A binder for this site on SlyA, a transcriptional regulator from Pseudomonas, faces a surface of mixed chemistry. Nonpolar side chains and exposed backbone lie between positively charged arginines and a lysine, so covering the oily part also means accommodating the charges around it.

Target sequence: MWINTRSIEGDDMDDFSAVGLEPVQLGILLGMAAALKDRLLDRHLLPLGITAGQLKVLRVIRRGENTAVALCRHLCNDSAAMTRMLDRLERKGLIVRIPDDQDQRQVRLALTTQGDAISSMLPTMEVAAMNEFTASLSREELLRLESLLEKMLCAVSPRFGKPRVGP

Starting minibinder, 66 residues: MKPNYTIKFVEENGKEYNVLRGKGKELKLERLDDDTVKYTVDGSEERIVTDEDVLKLLEELGMEIV

Folding the sequences together gives this model.
């Protein structure tokens, strides 16, 4: 609990002149929600033998973005961190590195049979983790939260307003 | 595809871990960091497996996605 907390929970009925939600408080909540969501996802993924970071890489490779440069661009990782992640995925038997047919100096990444099988489970596991994370919200509250978040994101990056396409 | 084992999430005394049951075994897993996972099999002493070997551990116990 802290400074500048609202004095009353009555804000849901009306907006009296008391200070509303402080932008600092919202920033803290968003950071905590993102971190806790990632921890929860990692817990759901551990029985499958992978981490959330590994999931993100496998998903991008499955979509066809299969070079280290493309992965760094998509996931906003530095190249050293991506190299370590790729090495780990290869040691797990989930990806292979193969020479590019058109440029043998460049290496392409492909999912193994096991990598593809695990990747096919990922949408189900993400839904399970998100259902747990949002279990305290009604369906109406969840849809409203999504709408508000999308509105905020579109204002700073218009690409967030585009429809998502699943794998 | 789905696993041939069941998964239960447990929180106990501030610790969170997974309990996997299948093939006559009970595996408890707790991730310590990006590189290490602590586990027990059927109430064994706690052991450490590296992240890269978690899939091998599951396979050795017959726990797989079919």
């Amino acid at each position: 609990m802290w400074i500048n907390t609202r004095s009353i929970e009555g804000d849901d009925m009306d907006d009296f002149s008391a200070v509303g939600l402080e932008p600092v408080q919202l920033g803290i909540l968003l950071g905590m929600a993102a971190a806790l969501k990632d921890r929860l996802l990692d817990r759901h993924l551990l029985p499958l033998g992978i981490t959330a970071g590994q999931l993100k890489v496998l998903r991008v490779i499955r979509r066809g973005e299969n070079t280290a440069v493309a992965l760094c661009r998509h996931l906003c990782n530095d190249s050293a961190a991506m190299t370590r992640m790729l090495d780990r995925l290869e040691r797990k038997g989930l990806i292979v590195r193969i020479p590019d047919d058109q440029d043998q100096r460049q290496v392409r990444l492909a999912l193994t049979t096991q990598g593809d099988a695990i990747s096919s489970m990922l949408p189900t596991m993400e839904v399970a983790a998100m259902n747990e994370f949002t279990a305290s919200l009604s369906r109406e509250e969840l849809l409203r939260l999504e709408s508000l978040l999308e509105k905020m994101l579109c204002a700073v990056s218009p690409r967030f307003g585009k429809p998502r396409v699943g794998p | 595809m789905k696993p041939n084992y069941t998964i239960k999430f447990v929180e106990e005394n501030g610790k969170e871990y997974n309990v996997l049951r299948g093939k006559g075994k009970e595996l408890k897993l707790e991730r310590l960091d990006d590189d290490t996972v602590k586990y027990t099999v059927d109430g064994s002493e706690e052991r450490i497996v590296t992240d890269e070997d978690v899939l091998k551990l599951l396979e050795e116990l017959g726990m797989e996605i079919v």

The binder's strands lie against target R43, L46 and P47, while its helix meets target G49, R88, R91, K92 and I118. All structures here are models, and every reported effect on binding comes from a computed interface score rather than an experiment. Mutations are always in the binder, and each mutant is compared with the parent sequence, the best design up to that point.

## Mutant 1

D51->V replaces a helix aspartate that hydrogen-bonds to target Q54 and forms salt bridges with target R88 and K92. The mutant scores below the parent sequence. No reliable binding mode emerges, probably because valine can neither pair with those charges nor accept the hydrogen bond.

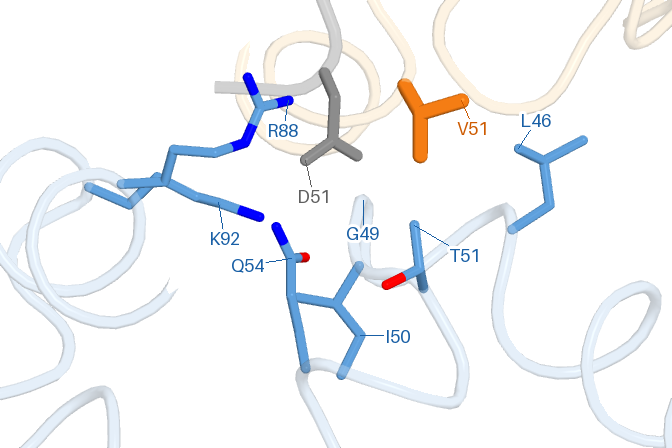
D51->V near target Q54, R88 and K92, with the old side chain gray, the new one orange and target residues blue. Only one of the repeated predictions is pictured each time, with dashes for its possible hydrogen bonds; the discussion ignores those that don't recur across predictions.

## Mutant 2

D51->E lengthens the same salt-bridging side chain by one carbon. This scores above the starting design and becomes the parent sequence. E51 keeps both bridges and now rests against target T51, while binder L58 picks up target L48, though two other helix contacts lapse. The extra reach may let the helix settle better without giving up the charge.

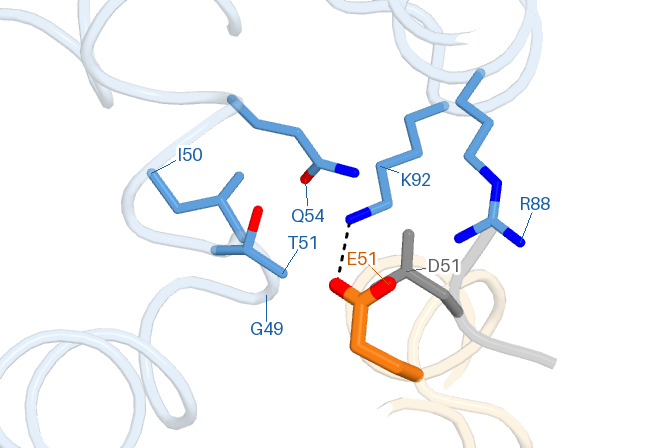
D51->E with target T51, Q54, R88 and K92.

## Mutant 3

L20->V + E51->V shortens a strand leucine lying on target P47 and removes the acid paired with target R88 and K92. The pair scores below the parent sequence, and its placement is uncertain. Valine at 51 was already costly alone, so little can be concluded about position 20.

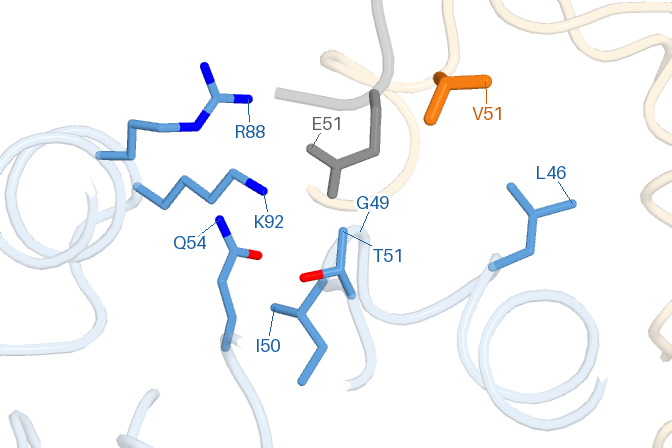
E51->V beside target T51, R88 and K92.

## Mutant 4

K8->E reverses the charge of a strand residue with no lasting target contact. It scores above the parent sequence and is carried forward. E8 makes no lasting contact either, so the interface offers no direct explanation, although a more negative binder might suit this basic site.

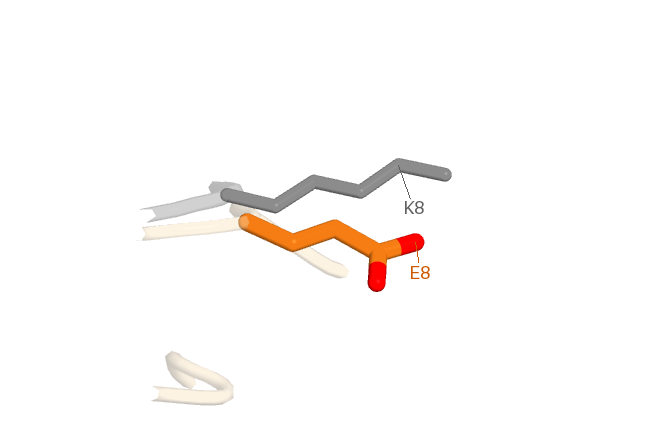
K8->E, with no target residue close enough to draw.

## Mutant 5

L58->I alters the branching of a helix residue that touches target L48. The result scores far below the parent sequence, with no dependable docked structure. Isoleucine branches nearer the backbone, which may fit poorly among the neighbors it has in this particular sequence.

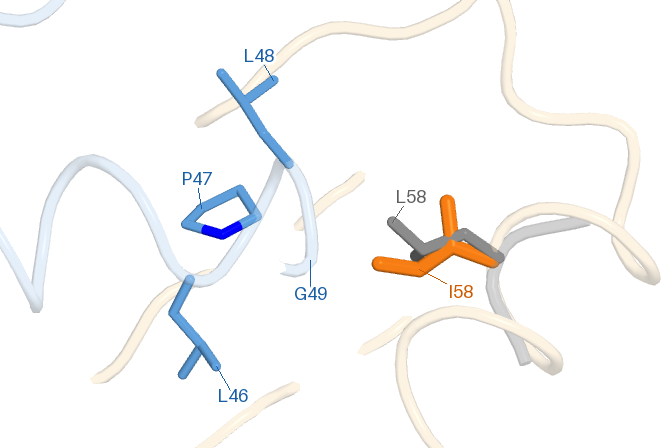
L58->I laid onto the earlier pose, near target P47 and L48.

## Mutant 6

Y5->S + D35->N + E59->L changes three polar contacts: hydrogen bonds from Y5 to the target P47 backbone and from E59 to target Q114, and a salt bridge from D35 to target R88. Together they score below the parent sequence. S5 loses touch, and N35 and L59 only graze their partners. New contacts at the binder's C-terminus apparently fail to compensate, but no single mutation can be blamed.

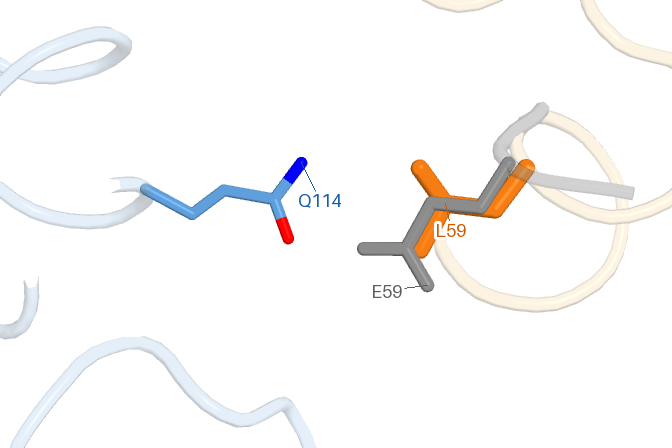
E59->L next to target Q114.

## Mutant 7

L29->A trims a strand leucine that sits against target L46. The mutant scores far below the parent sequence and cannot be placed with confidence. A methyl group is probably too small to cover the target's leucine, and the binder's own core may suffer too.

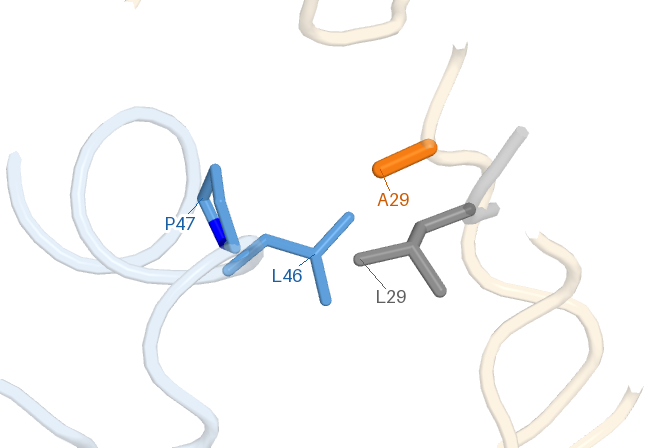
L29->A opposite target L46 and P47.

## Mutant 8

I7->R + E16->R + R31->Y changes residues touching target P47, R43 and L46 respectively, with E16 forming a salt bridge. This combination scores far below the parent sequence. No clear pose remains. Plausibly R16 repels target R43 and R7 brings charge onto a nonpolar patch, though the effects cannot be separated.

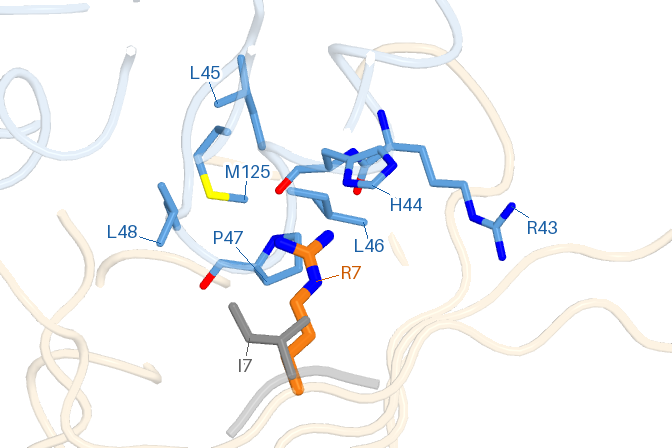
I7->R laid onto the earlier pose, near target R43, P47 and M125.

## Mutant 9

E52->G removes a helix side chain that bridges to target R88 and R91. Alone, it scores far below the parent sequence. G52 merely brushes target K92, and binder M1, P3 and Y5 lose their contacts. The missing charge is a likely cause, perhaps compounded by glycine's tendency to loosen helices.

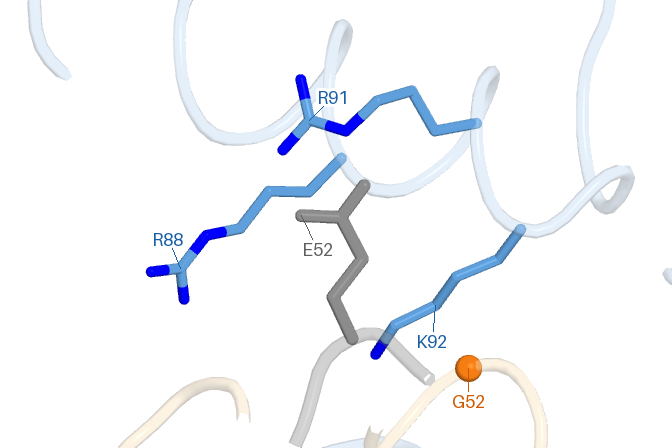
E52->G with target R88, R91 and K92.

## Mutant 10

E16->W + R31->Q + E51->R replaces the acid paired with target R43, an arginine lying on target L46, and the acid paired with target R88 and K92. The mutant scores below the parent sequence. W16 lies against target R43 and E132, Q31 still meets target L46, and R51 turns to the backbone of target D42 and I50. Losing the salt bridges, including binder E52's to target R88, probably outweighs these contacts.

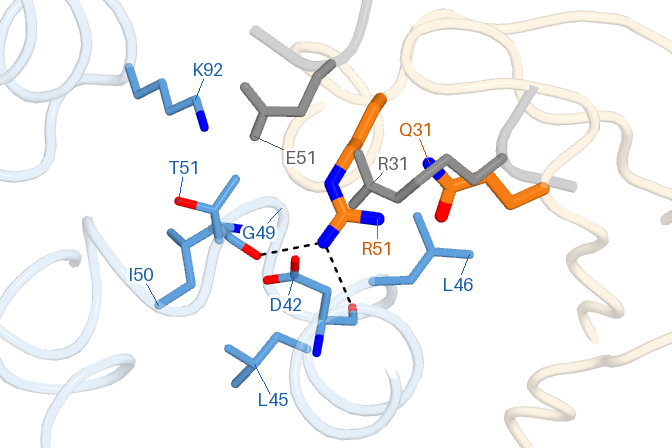
E51->R and R31->Q among target D42, L46, I50 and K92.

## Mutant 11

P3->G + F9->R changes a proline resting on target M121 and a phenylalanine against target R43 and H44. It scores below the parent sequence. G3 makes no stable contact, while R9 bridges to target E132 but sits close to target R43. Lost packing and charge repulsion could each contribute.

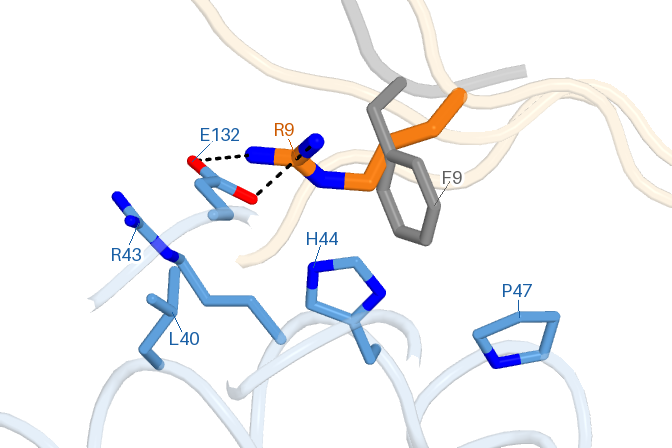
F9->R near target R43, H44 and E132.

## Mutant 12

I7->Y + L20->W + V54->Q puts aromatic rings at two positions touching target P47, and an amide where valine meets target L46 and G49. The trio scores far below the parent sequence, leaving the pose unresolved. Crowding around the proline or a polar group on the oily patch could be responsible.

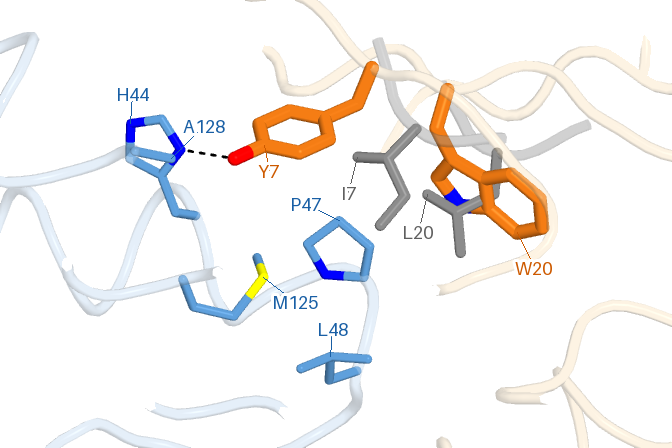
I7->Y and L20->W around target H44, P47 and L48.

## Mutant 13

R31->E reverses the charge of the strand residue that lies on target L46. This scores far below the parent sequence, and the model finds no trustworthy placement. Glutamate offers less hydrocarbon for packing and may be repelled by nearby target D42, so added negative charge does not help everywhere.

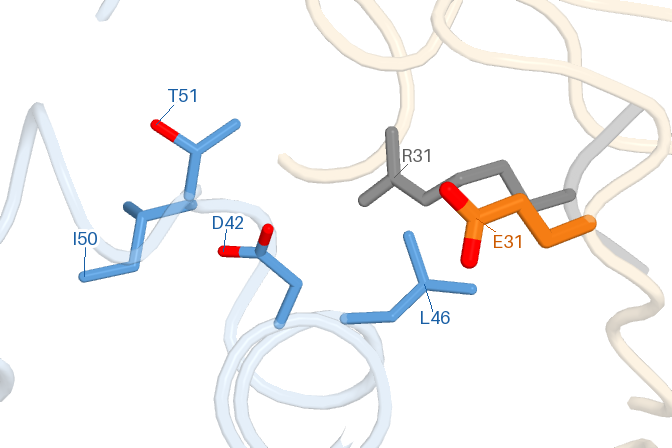
R31->E beside target D42 and L46.

## Mutant 14

M1->L + E59->T changes the N-terminal residue on target A117 and the glutamate hydrogen-bonded to target Q114. The mutant scores above the parent sequence and replaces it. L1 keeps its contact, whereas T59 hardly reaches target Q114. That hydrogen bond appears dispensable, but the contacts do not show which mutation helps or why.

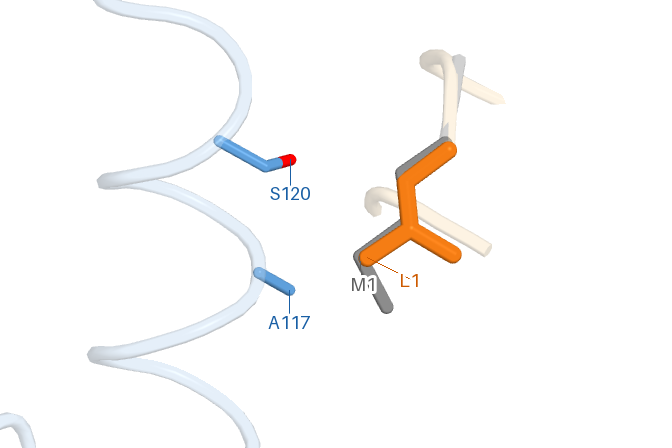
M1->L by target A117 and S120.

## Mutant 15

L1->M + G43->I restores methionine against target A117 and enlarges a binder loop glycine that has no regular target contact. It scores far below the parent sequence, with no convincing complex. Earlier designs docked with M1, so suspicion falls on I43, which may not allow the backbone shape this loop needs.

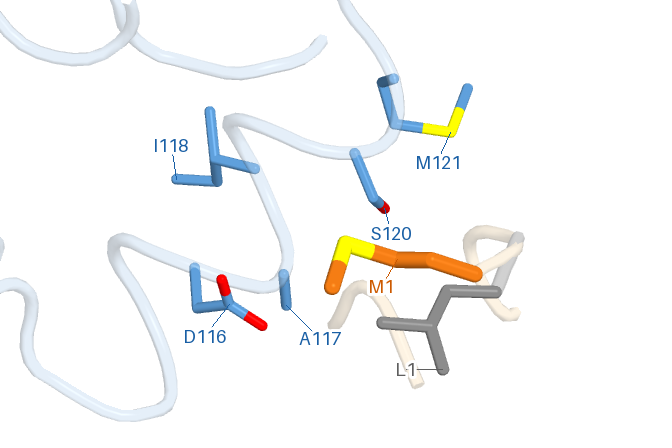
L1->M laid onto the earlier pose, near target A117 and M121.

## Mutant 16

E51->G + V54->I removes the acid that engages target Q54, R88 and K92 and enlarges the valine on target L46 and G49. The pair scores far below the parent sequence. The binder shifts, both new residues only skim the target, and binder L1, P3 and Y5 lose contact. This fits the other losses of acid at 51, though I54 may share the blame.

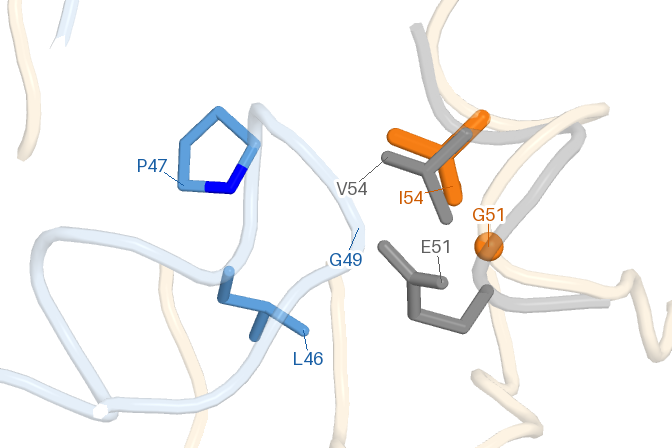
E51->G + V54->I, with the old binder laid onto the new pose, near target L46, P47 and G49.

## Mutant 17

T6->E adds an acid at a strand position without a persistent target contact. It scores about level with the parent sequence and is not kept. E6 also stays clear of the target, consistent with the lack of effect.

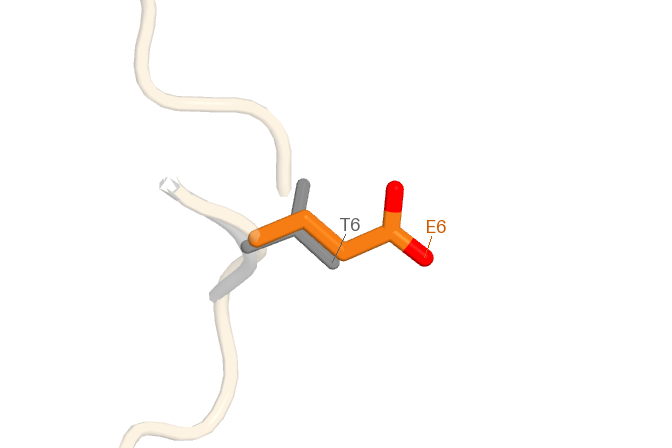
T6->E, with no target residue near enough to show.

## Mutant 18

L20->I + L55->A changes a leucine on target P47 and another that spans target G49, K92, L94, Q114 and I118. This mutant scores far below the parent sequence and has no well-defined pose. Alanine likely leaves a gap where L55 was, although the altered branching at 20 is not tested alone.

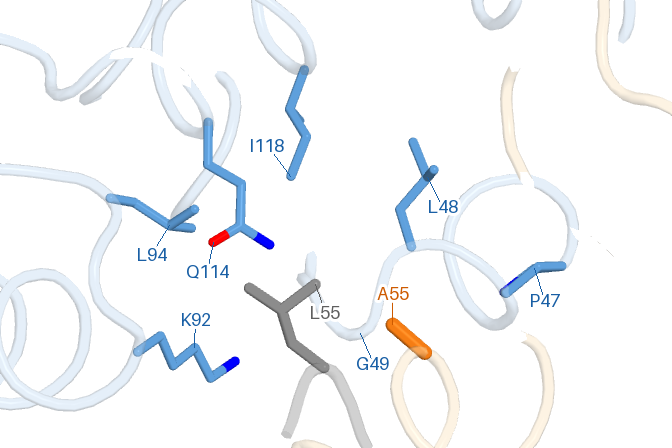
L55->A facing target G49, K92, L94 and I118.

## Mutant 19

T6->E + I7->V + L58->I combines the noncontacting position 6 with changes to residues touching target P47 and L48 respectively. The mutant scores above the parent sequence and is adopted. V7 stays on target P47, and I58 now joins it there. Since T6->E alone was neutral and L58->I was very costly in an earlier parent sequence, context evidently matters. The smaller V7 may make room for I58, but no mutant isolates this, and positions 1 and 59 have also changed since then.

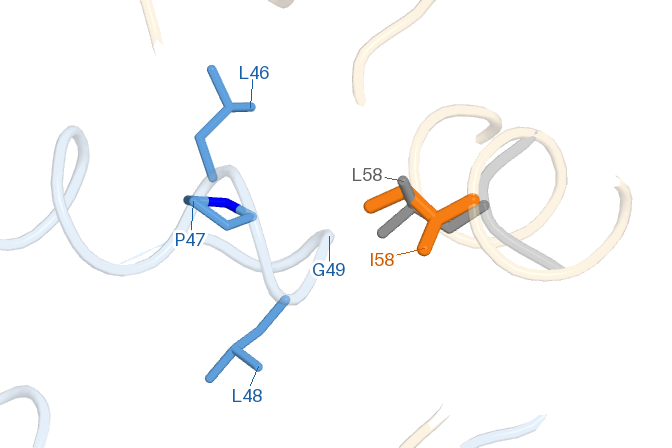
L58->I with target L46, P47 and L48.

## What the target wants

Mutant 19 is the best design overall. It carries M1->L + T6->E + I7->V + K8->E + D51->E + L58->I + E59->T and scores far above the start, with a confidently predicted interface.

Final sequence: LKPNYEVEFVEENGKEYNVLRGKGKELKLERLDDDTVKYTVDGSEERIVTEEDVLKLITELGMEIV

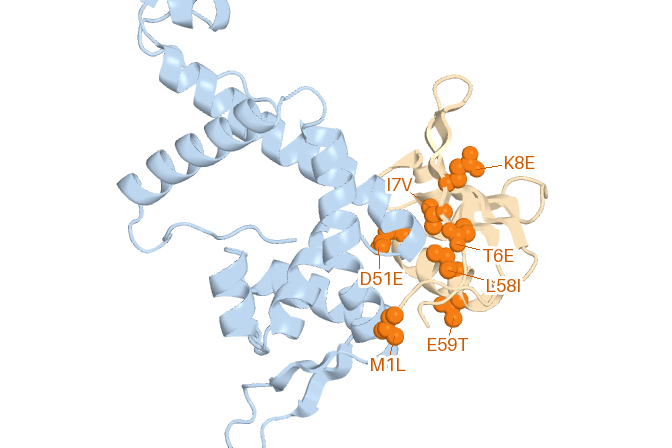
The final complex, with the target pale blue, the binder pale orange and side chains that differ from the start as orange spheres.

The predictions favor a close-fitting nonpolar center with acids placed against the target's basic residues. Binder E51 and E52 pair with target R88, K92 and R91, and glutamate is preferred to aspartate at 51. Binder E16 pairs with target R43, though it is only changed alongside other positions.

At the center, the models favor binder L29 and the long arm of R31 on target L46, with medium aliphatic residues at 7, 20, 54, 55 and 58 covering target L46, P47, G49 and I118. Most evidence for those five comes from combined mutations, and their shapes may need to be chosen together. Binder Y5 and N18 hydrogen-bond to the target backbone, while L1, P3 and I65 cover target A117 and M121.

The predictions argue against removing the helix acids, shrinking L29 or placing an acid at 31. More tentatively, they disfavor arginine facing target R43, large rings around target P47, alanine at binder position 55 and a bulky replacement for the binder's loop glycine G43.